Client: The target is a helicase-associated domain-containing protein from Bacteroidales.

Target sequence: MENMTKREANWQESYKELLAYVEEHGQLPNKKKSDKRGLLNWWKYNKKLMKAGKLDDEHMQLLIELSDKRRVHLLFADESGDDE

Starting minibinder: PRNFSKKEQLQLIKEIFFLFMDSKKYPSKKDIKDARRHLRRRGASEKEIDELVLRAARLHFMMNAQ

The two are predicted to dock like this:
Amino acid sequence: MENMTKREANWQESYKELLAYVEEHGQLPNKKKSDKRGLLNWWKYNKKLMKAGKLDDEHMQLLIELSDKRRVHLLFADESGDDE
Amino acid sequence: PRNFSKKEQLQLIKEIFFLFMDSKKYPSKKDIKDARRHLRRRGASEKEIDELVLRAARLHFMMNAQ
Repeated sequence: MENMTKREANWQESYKELLAYVEEHGQLPNKKKSDKRGLLNWWKYNKKLMKAGKLDDEHMQLLIELSDKRRVHLLFADESGDDE
Repeated sequence: PRNFSKKEQLQLIKEIFFLFMDSKKYPSKKDIKDARRHLRRRGASEKEIDELVLRAARLHFMMNAQ
């Protein structure tokens, strides 16, 4: 039995598309770009599942990897060492 | 080096992410301190702790800054 459902195949296709965008541009599509509205809606849905603790572990891992590829502008990471 | 598998890293990032859930855009200093202490107790090196906390904070920011 091929192990990928139609739903999973659709998820993977959307993920690949968003990943390619982030790899090229360093960030998620701007919410004002109408040609990427479908990807942004897909992303919003997965965020909702993640906050509710309902996101599949494999999907969670892939979204963590996506966040690793965004341009970093988190300043607090260098300031969090005062507990020493 | 590190003694955590990919599955263990995923689980640790999830635990830290949920420790951060009460924070708005940025994890609080208390949440970061608690996360680092948790990882030390799990046996992570200071380098691994820095990396895992950063990854969880990046995820938190991506989730809540938009």

Consultant: All structures and binding effects here are predicted, not measured.

Client: What do F61E, M62A and M63L do together in the binder's third helix?

Consultant: The design ranks about the same, so the start remains the baseline. E61 loses the ring's contact with target L74. A62 gives up target L28 and S67, and L63 gives up target K51, but new backbone hydrogen bonds to target W43, K47 and R70 may compensate.

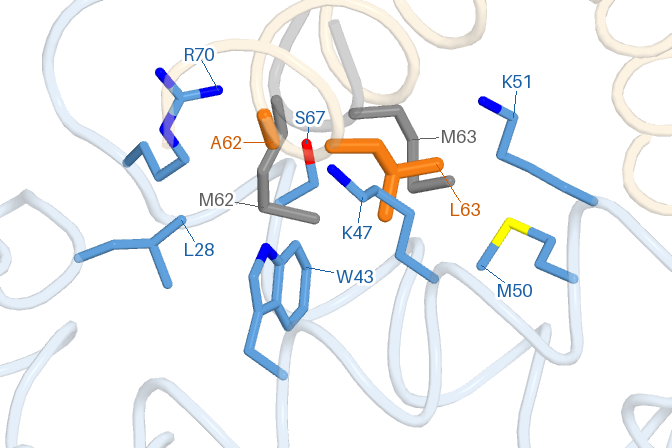
M62A and M63L near target W43, K47 and M50, with old side chains gray, new ones orange and target residues blue. Dashes in these pictures mark polar contacts in a single prediction; a bond that most other predictions lack is treated as absent in the text.

Client: What about F18I, in the first helix?

Consultant: It ranks lower. F18 only grazes target M50, K51 and G53, and isoleucine makes no lasting contact. Such light contacts leave the loss largely unexplained.

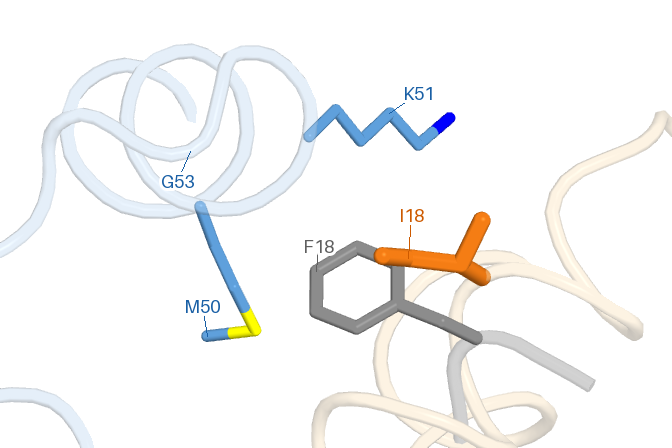
F18I beside target M50, K51 and G53.

Client: And M62A alone?

Consultant: The modelled interaction gets weaker. Methionine lies against target L28, W43, S67 and R70, while alanine keeps only W43 and R70. Despite new backbone hydrogen bonds, it probably leaves the site underfilled.

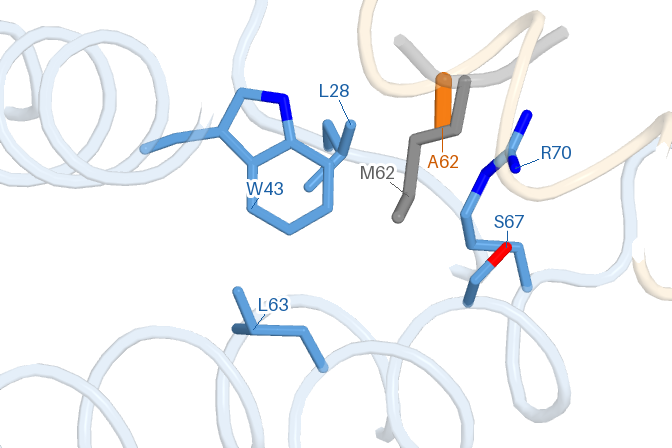
M62A among target L28, W43, S67 and R70.

Client: How does K6L fare in the first helix?

Consultant: The ranking is essentially unchanged, and the baseline stays. Lysine just brushes target Q61 and leucine finds no stable partner, so little seems at stake.

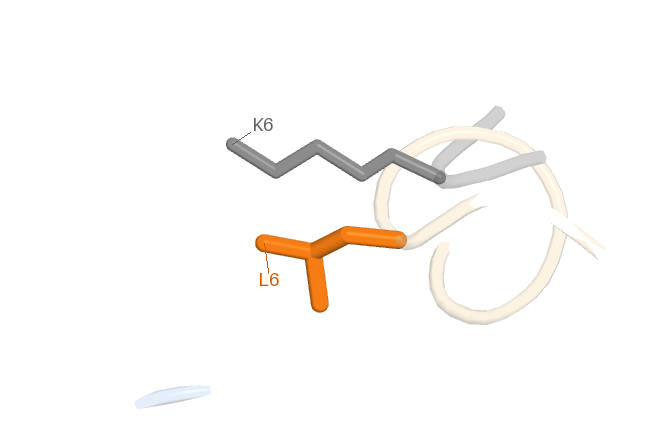
K6L, with no target residue close enough to draw.

Client: And K14D, further along that helix?

Consultant: This ranks lower. K14 forms a salt bridge with target D57 and rests on M60. The variant cannot be placed reliably, but an acid facing D57 would plausibly turn attraction into repulsion.

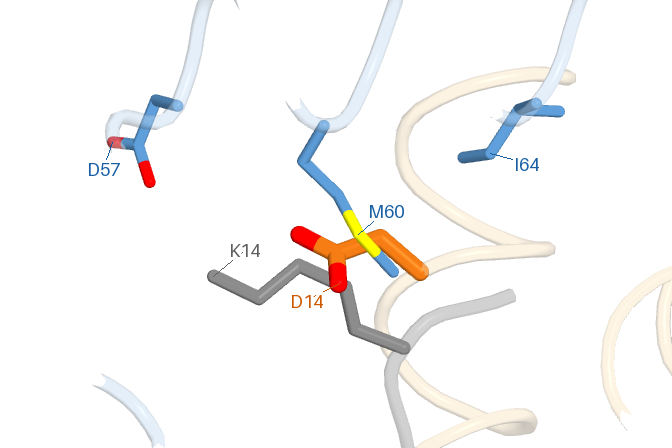
K14D near target D57, M60 and I64.

Client: What does R58K do in the third helix?

Consultant: It ranks level with the baseline and is not kept. Lysine retains target V72, loses L74 and hydrogen-bonds with S67 and D68. Another long, positive side chain appears acceptable.

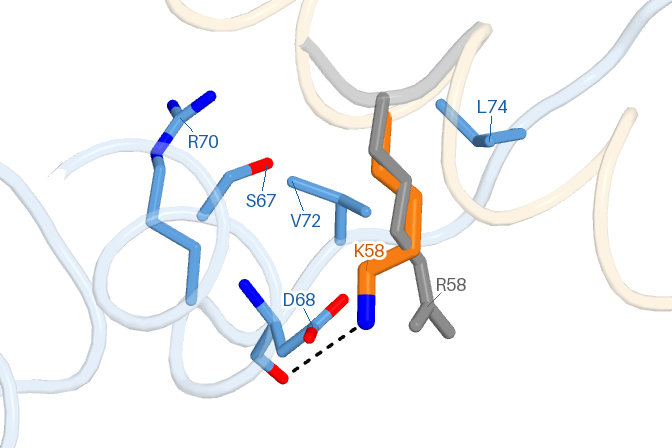
R58K with target S67, D68, V72 and L74.

Client: What about Y26K, in the loop after the first helix?

Consultant: It ranks higher and becomes the baseline. Tyrosine scarcely reaches target L74, and lysine has no persistent contact at this stage, so the contacts do not explain the gain.

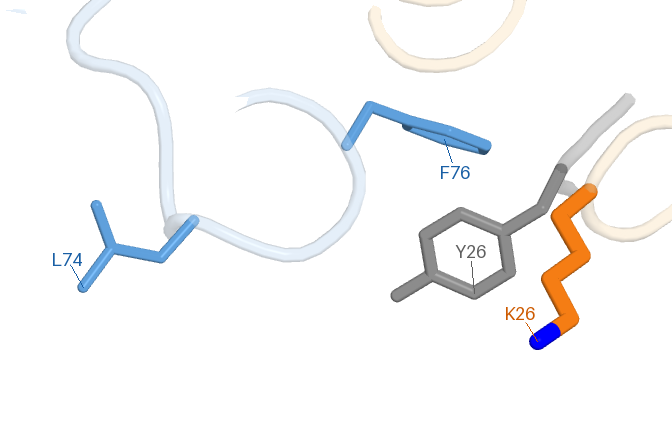
Y26K near target L74 and F76.

Client: How does R58V compare?

Consultant: The modelled interaction gets much weaker. Valine touches target S67 and R70 instead of V72, and binder L54 loses target F76. A short, branched side chain probably cannot replace arginine's reach and charge.

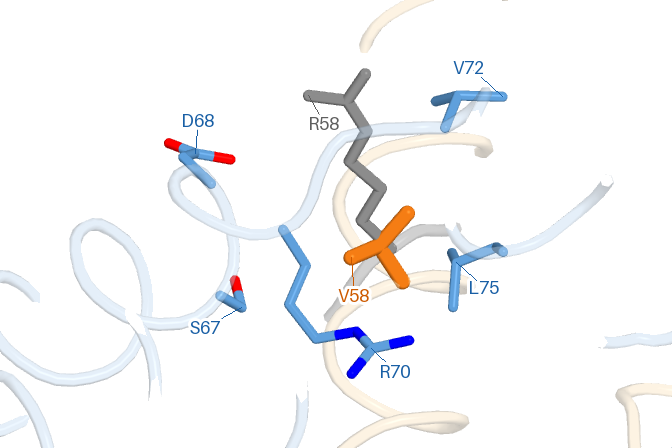
R58V beside target S67, R70 and V72.

Client: And the trial combining R58Y, L59N and F61I?

Consultant: It ranks far lower. In the baseline, R58 meets target V72, L59 meets target M50 and S67, and F61 meets target L75 and F76. The variant's placement is too uncertain to give new contacts, and no single change can be blamed.

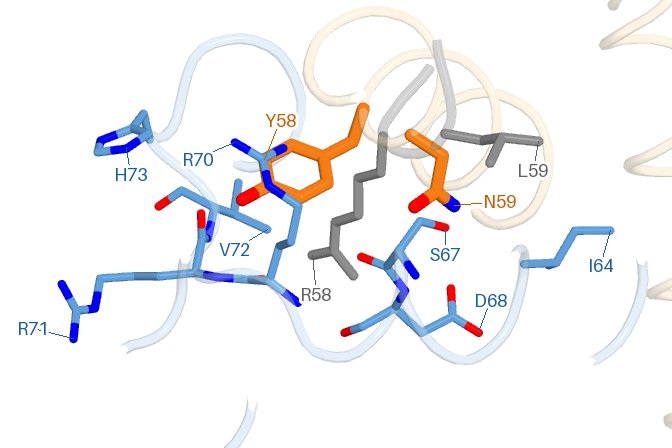
L59N and R58Y laid onto the earlier design's pose, near target I64, S67, D68 and V72.

Client: What happens with F61K?

Consultant: The modelled interaction gets stronger, and the change is carried forward. Lysine lies against target V72 rather than L75 and F76, while binder R58 and L59 gain backbone hydrogen bonds to target S67. A flexible chain may let this helix settle better than the ring does.

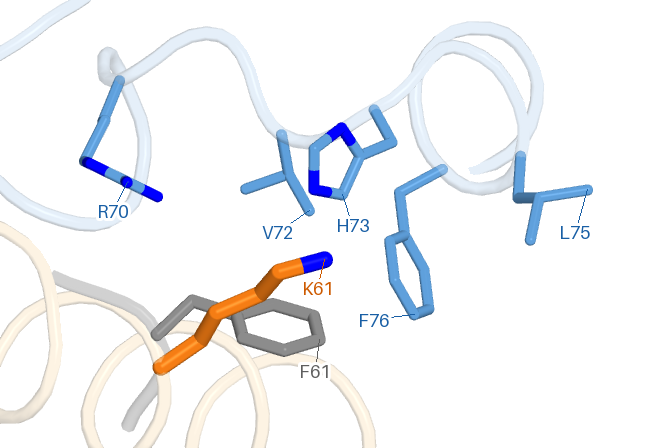
F61K among target V72, L75 and F76.

Client: What about K14N and L59N with A65Y, in the binder's tail?

Consultant: Together they rank far lower, with no dependable bound arrangement. The baseline has K14 paired with target D57, L59 on target M50 and S67, and A65 skimming target L28 and R70. Losing both a salt bridge and nonpolar packing could explain it, but the effects are not separated.

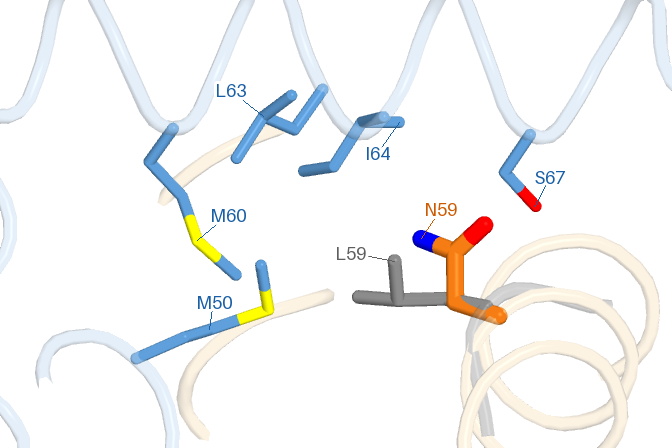
L59N laid onto the earlier design's pose, near target M50, I64 and S67.

Client: And K24G, in the loop after the first helix?

Consultant: This ranks higher and joins the baseline. Neither residue holds a target contact, but binder I32 and A57 gain target F76, and binder Q66 gains target K31. Glycine's backbone freedom may help the helices adjust.

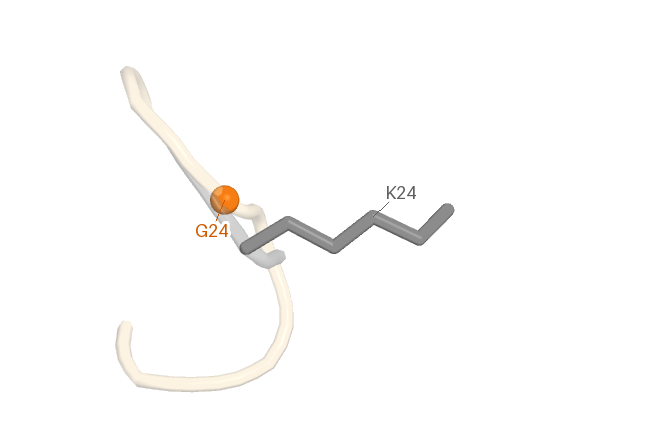
K24G with the old binder laid onto the new pose and no target residue close enough to draw.

Client: What does L10Y do in the first helix?

Consultant: It weakens the modelled interaction. Leucine sits on target D57 and M60, whereas tyrosine moves to Q61, I64 and E65, hydrogen-bonding with E65. The binder shifts and its K6 loses its contacts, suggesting that the ring is too bulky for the original fit.

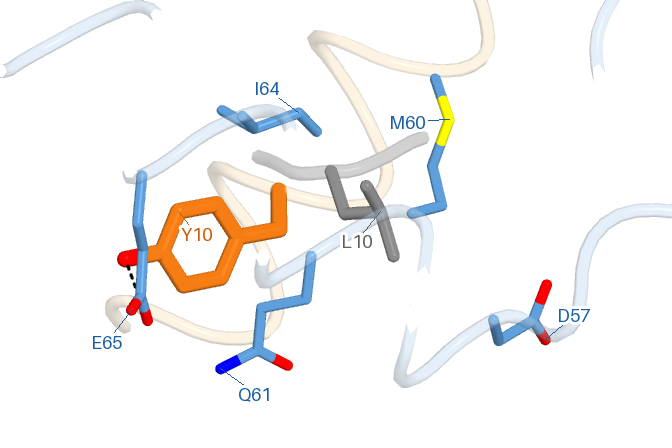
L10Y with target D57, M60, Q61, I64 and E65.

Client: How about binder changes P27A, K33L and K47R, in the loop, second helix and third helix respectively?

Consultant: The design ranks higher, and all three enter the baseline. None of the old residues holds a target contact, nor do L33 and R47, but A27 forms a backbone-to-backbone hydrogen bond with target A77. Alanine has the amide hydrogen that proline lacks, which may help, though this trial does not isolate it.

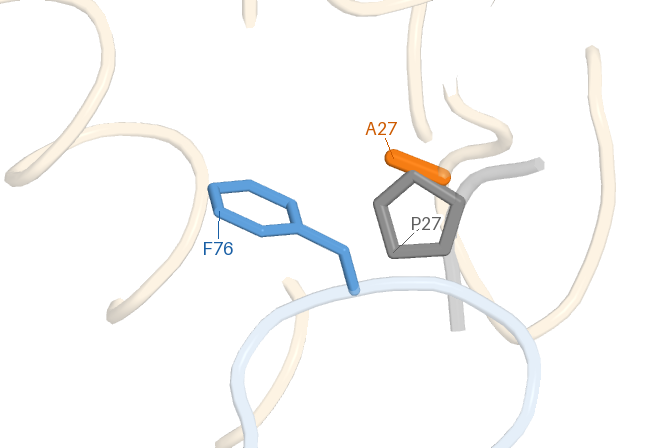
P27A near target F76.

Client: What comes of R58M?

Consultant: It ranks far lower. Arginine now hydrogen-bonds to the backbone of target S67, D68 and R70. Methionine instead leans on R70, R71 and L74, and the binder shifts. Its side chain cannot donate those bonds, so length alone seems insufficient.

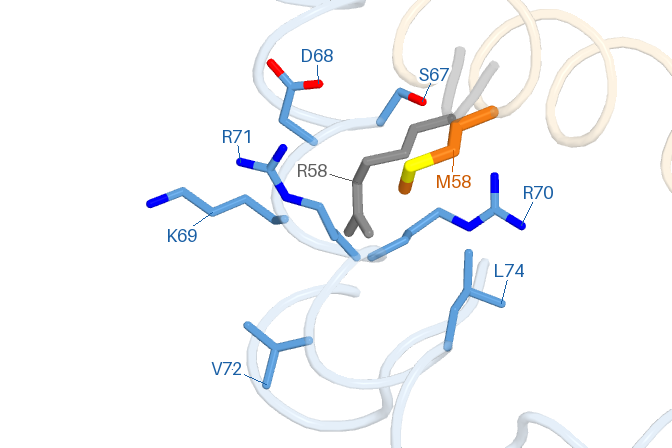
R58M among target S67, D68, R70, R71 and L74.

Client: And M62F?

Consultant: The modelled interaction becomes much weaker. Both side chains touch target L28, W43, L66, S67 and R70, but binder I32 and A57 lose target F76, and binder R58 loses a hydrogen bond to target S67. The rigid ring may fit only by disturbing other contacts.

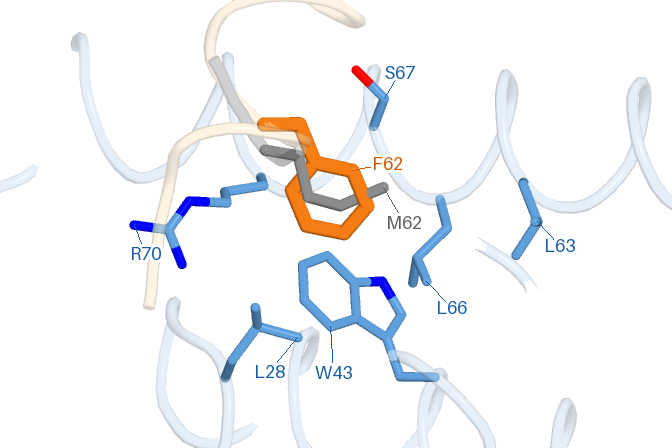
M62F with target L28, W43, L66, S67 and R70.

Client: What about R58Y on its own?

Consultant: That ranks far lower. Tyrosine rests on target R71 and L74 without arginine's hydrogen bonds to S67, D68 and R70. Aromatic packing appears a poor substitute for them.

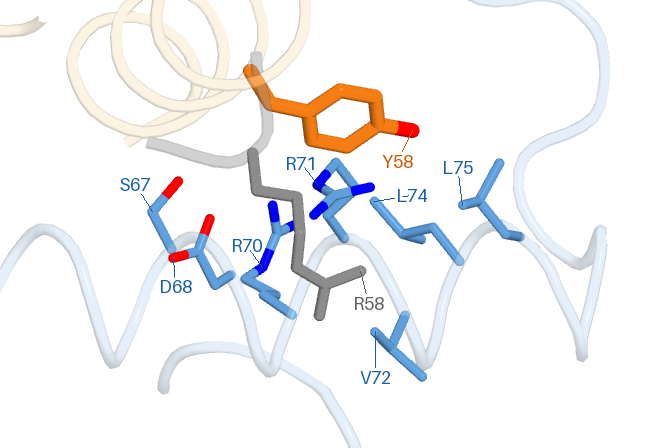
R58Y near target S67, D68, R70, R71 and L74.

Client: And K61P?

Consultant: The modelled interaction gets far weaker. Lysine contacts target V72 and L75 and hydrogen-bonds to the backbone of L74, while proline merely grazes target K47. The binder shifts and its L10 loses target D57 and M60, probably because proline distorts the third helix.

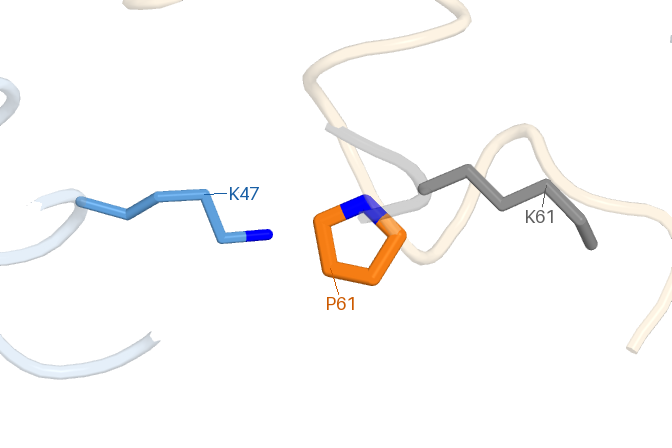
K61P near target K47, with the old binder laid onto the new pose.

Client: Which design is best overall?

Consultant: The one carrying K24G, Y26K, P27A, K33L, K47R and F61K. It ranks far higher than the start, and its interface is predicted with confidence.

Final sequence: PRNFSKKEQLQLIKEIFFLFMDSGKKASKKDILDARRHLRRRGASEREIDELVLRAARLHKMMNAQ

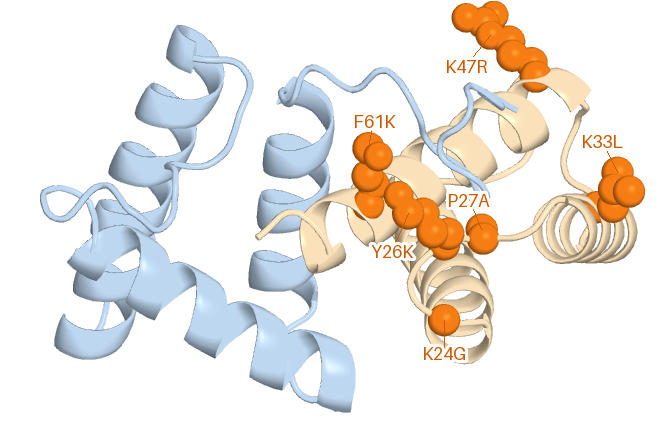
The final complex, with the target pale blue, the binder pale orange and side chains that differ from the start as orange spheres.

Client: What does this target want from a binder?

Consultant: In the third helix, the predictions favor a long, positive hydrogen-bond donor at 58, facing the backbone of target S67, D68 and R70. They also favor flexible methionine at 62 against target L28 and W43, and lysine at 61 beside target V72. Binder L59 and M63 supply nonpolar packing on target M50, while binder R55 pairs with target D68.

In the first helix, they favor leucine at 10 and a positive charge at 14, both facing target D57 and M60, and keeping phenylalanine at 18. The preferred loop has G24, K26 and A27 and lies along target F76 and A77.

They argue against uncharged replacements at 58, alanine or phenylalanine at 62, an acid at 14, tyrosine at 10 and proline at 61. Asparagine at 59 is suspect too, though it appears only alongside other changes.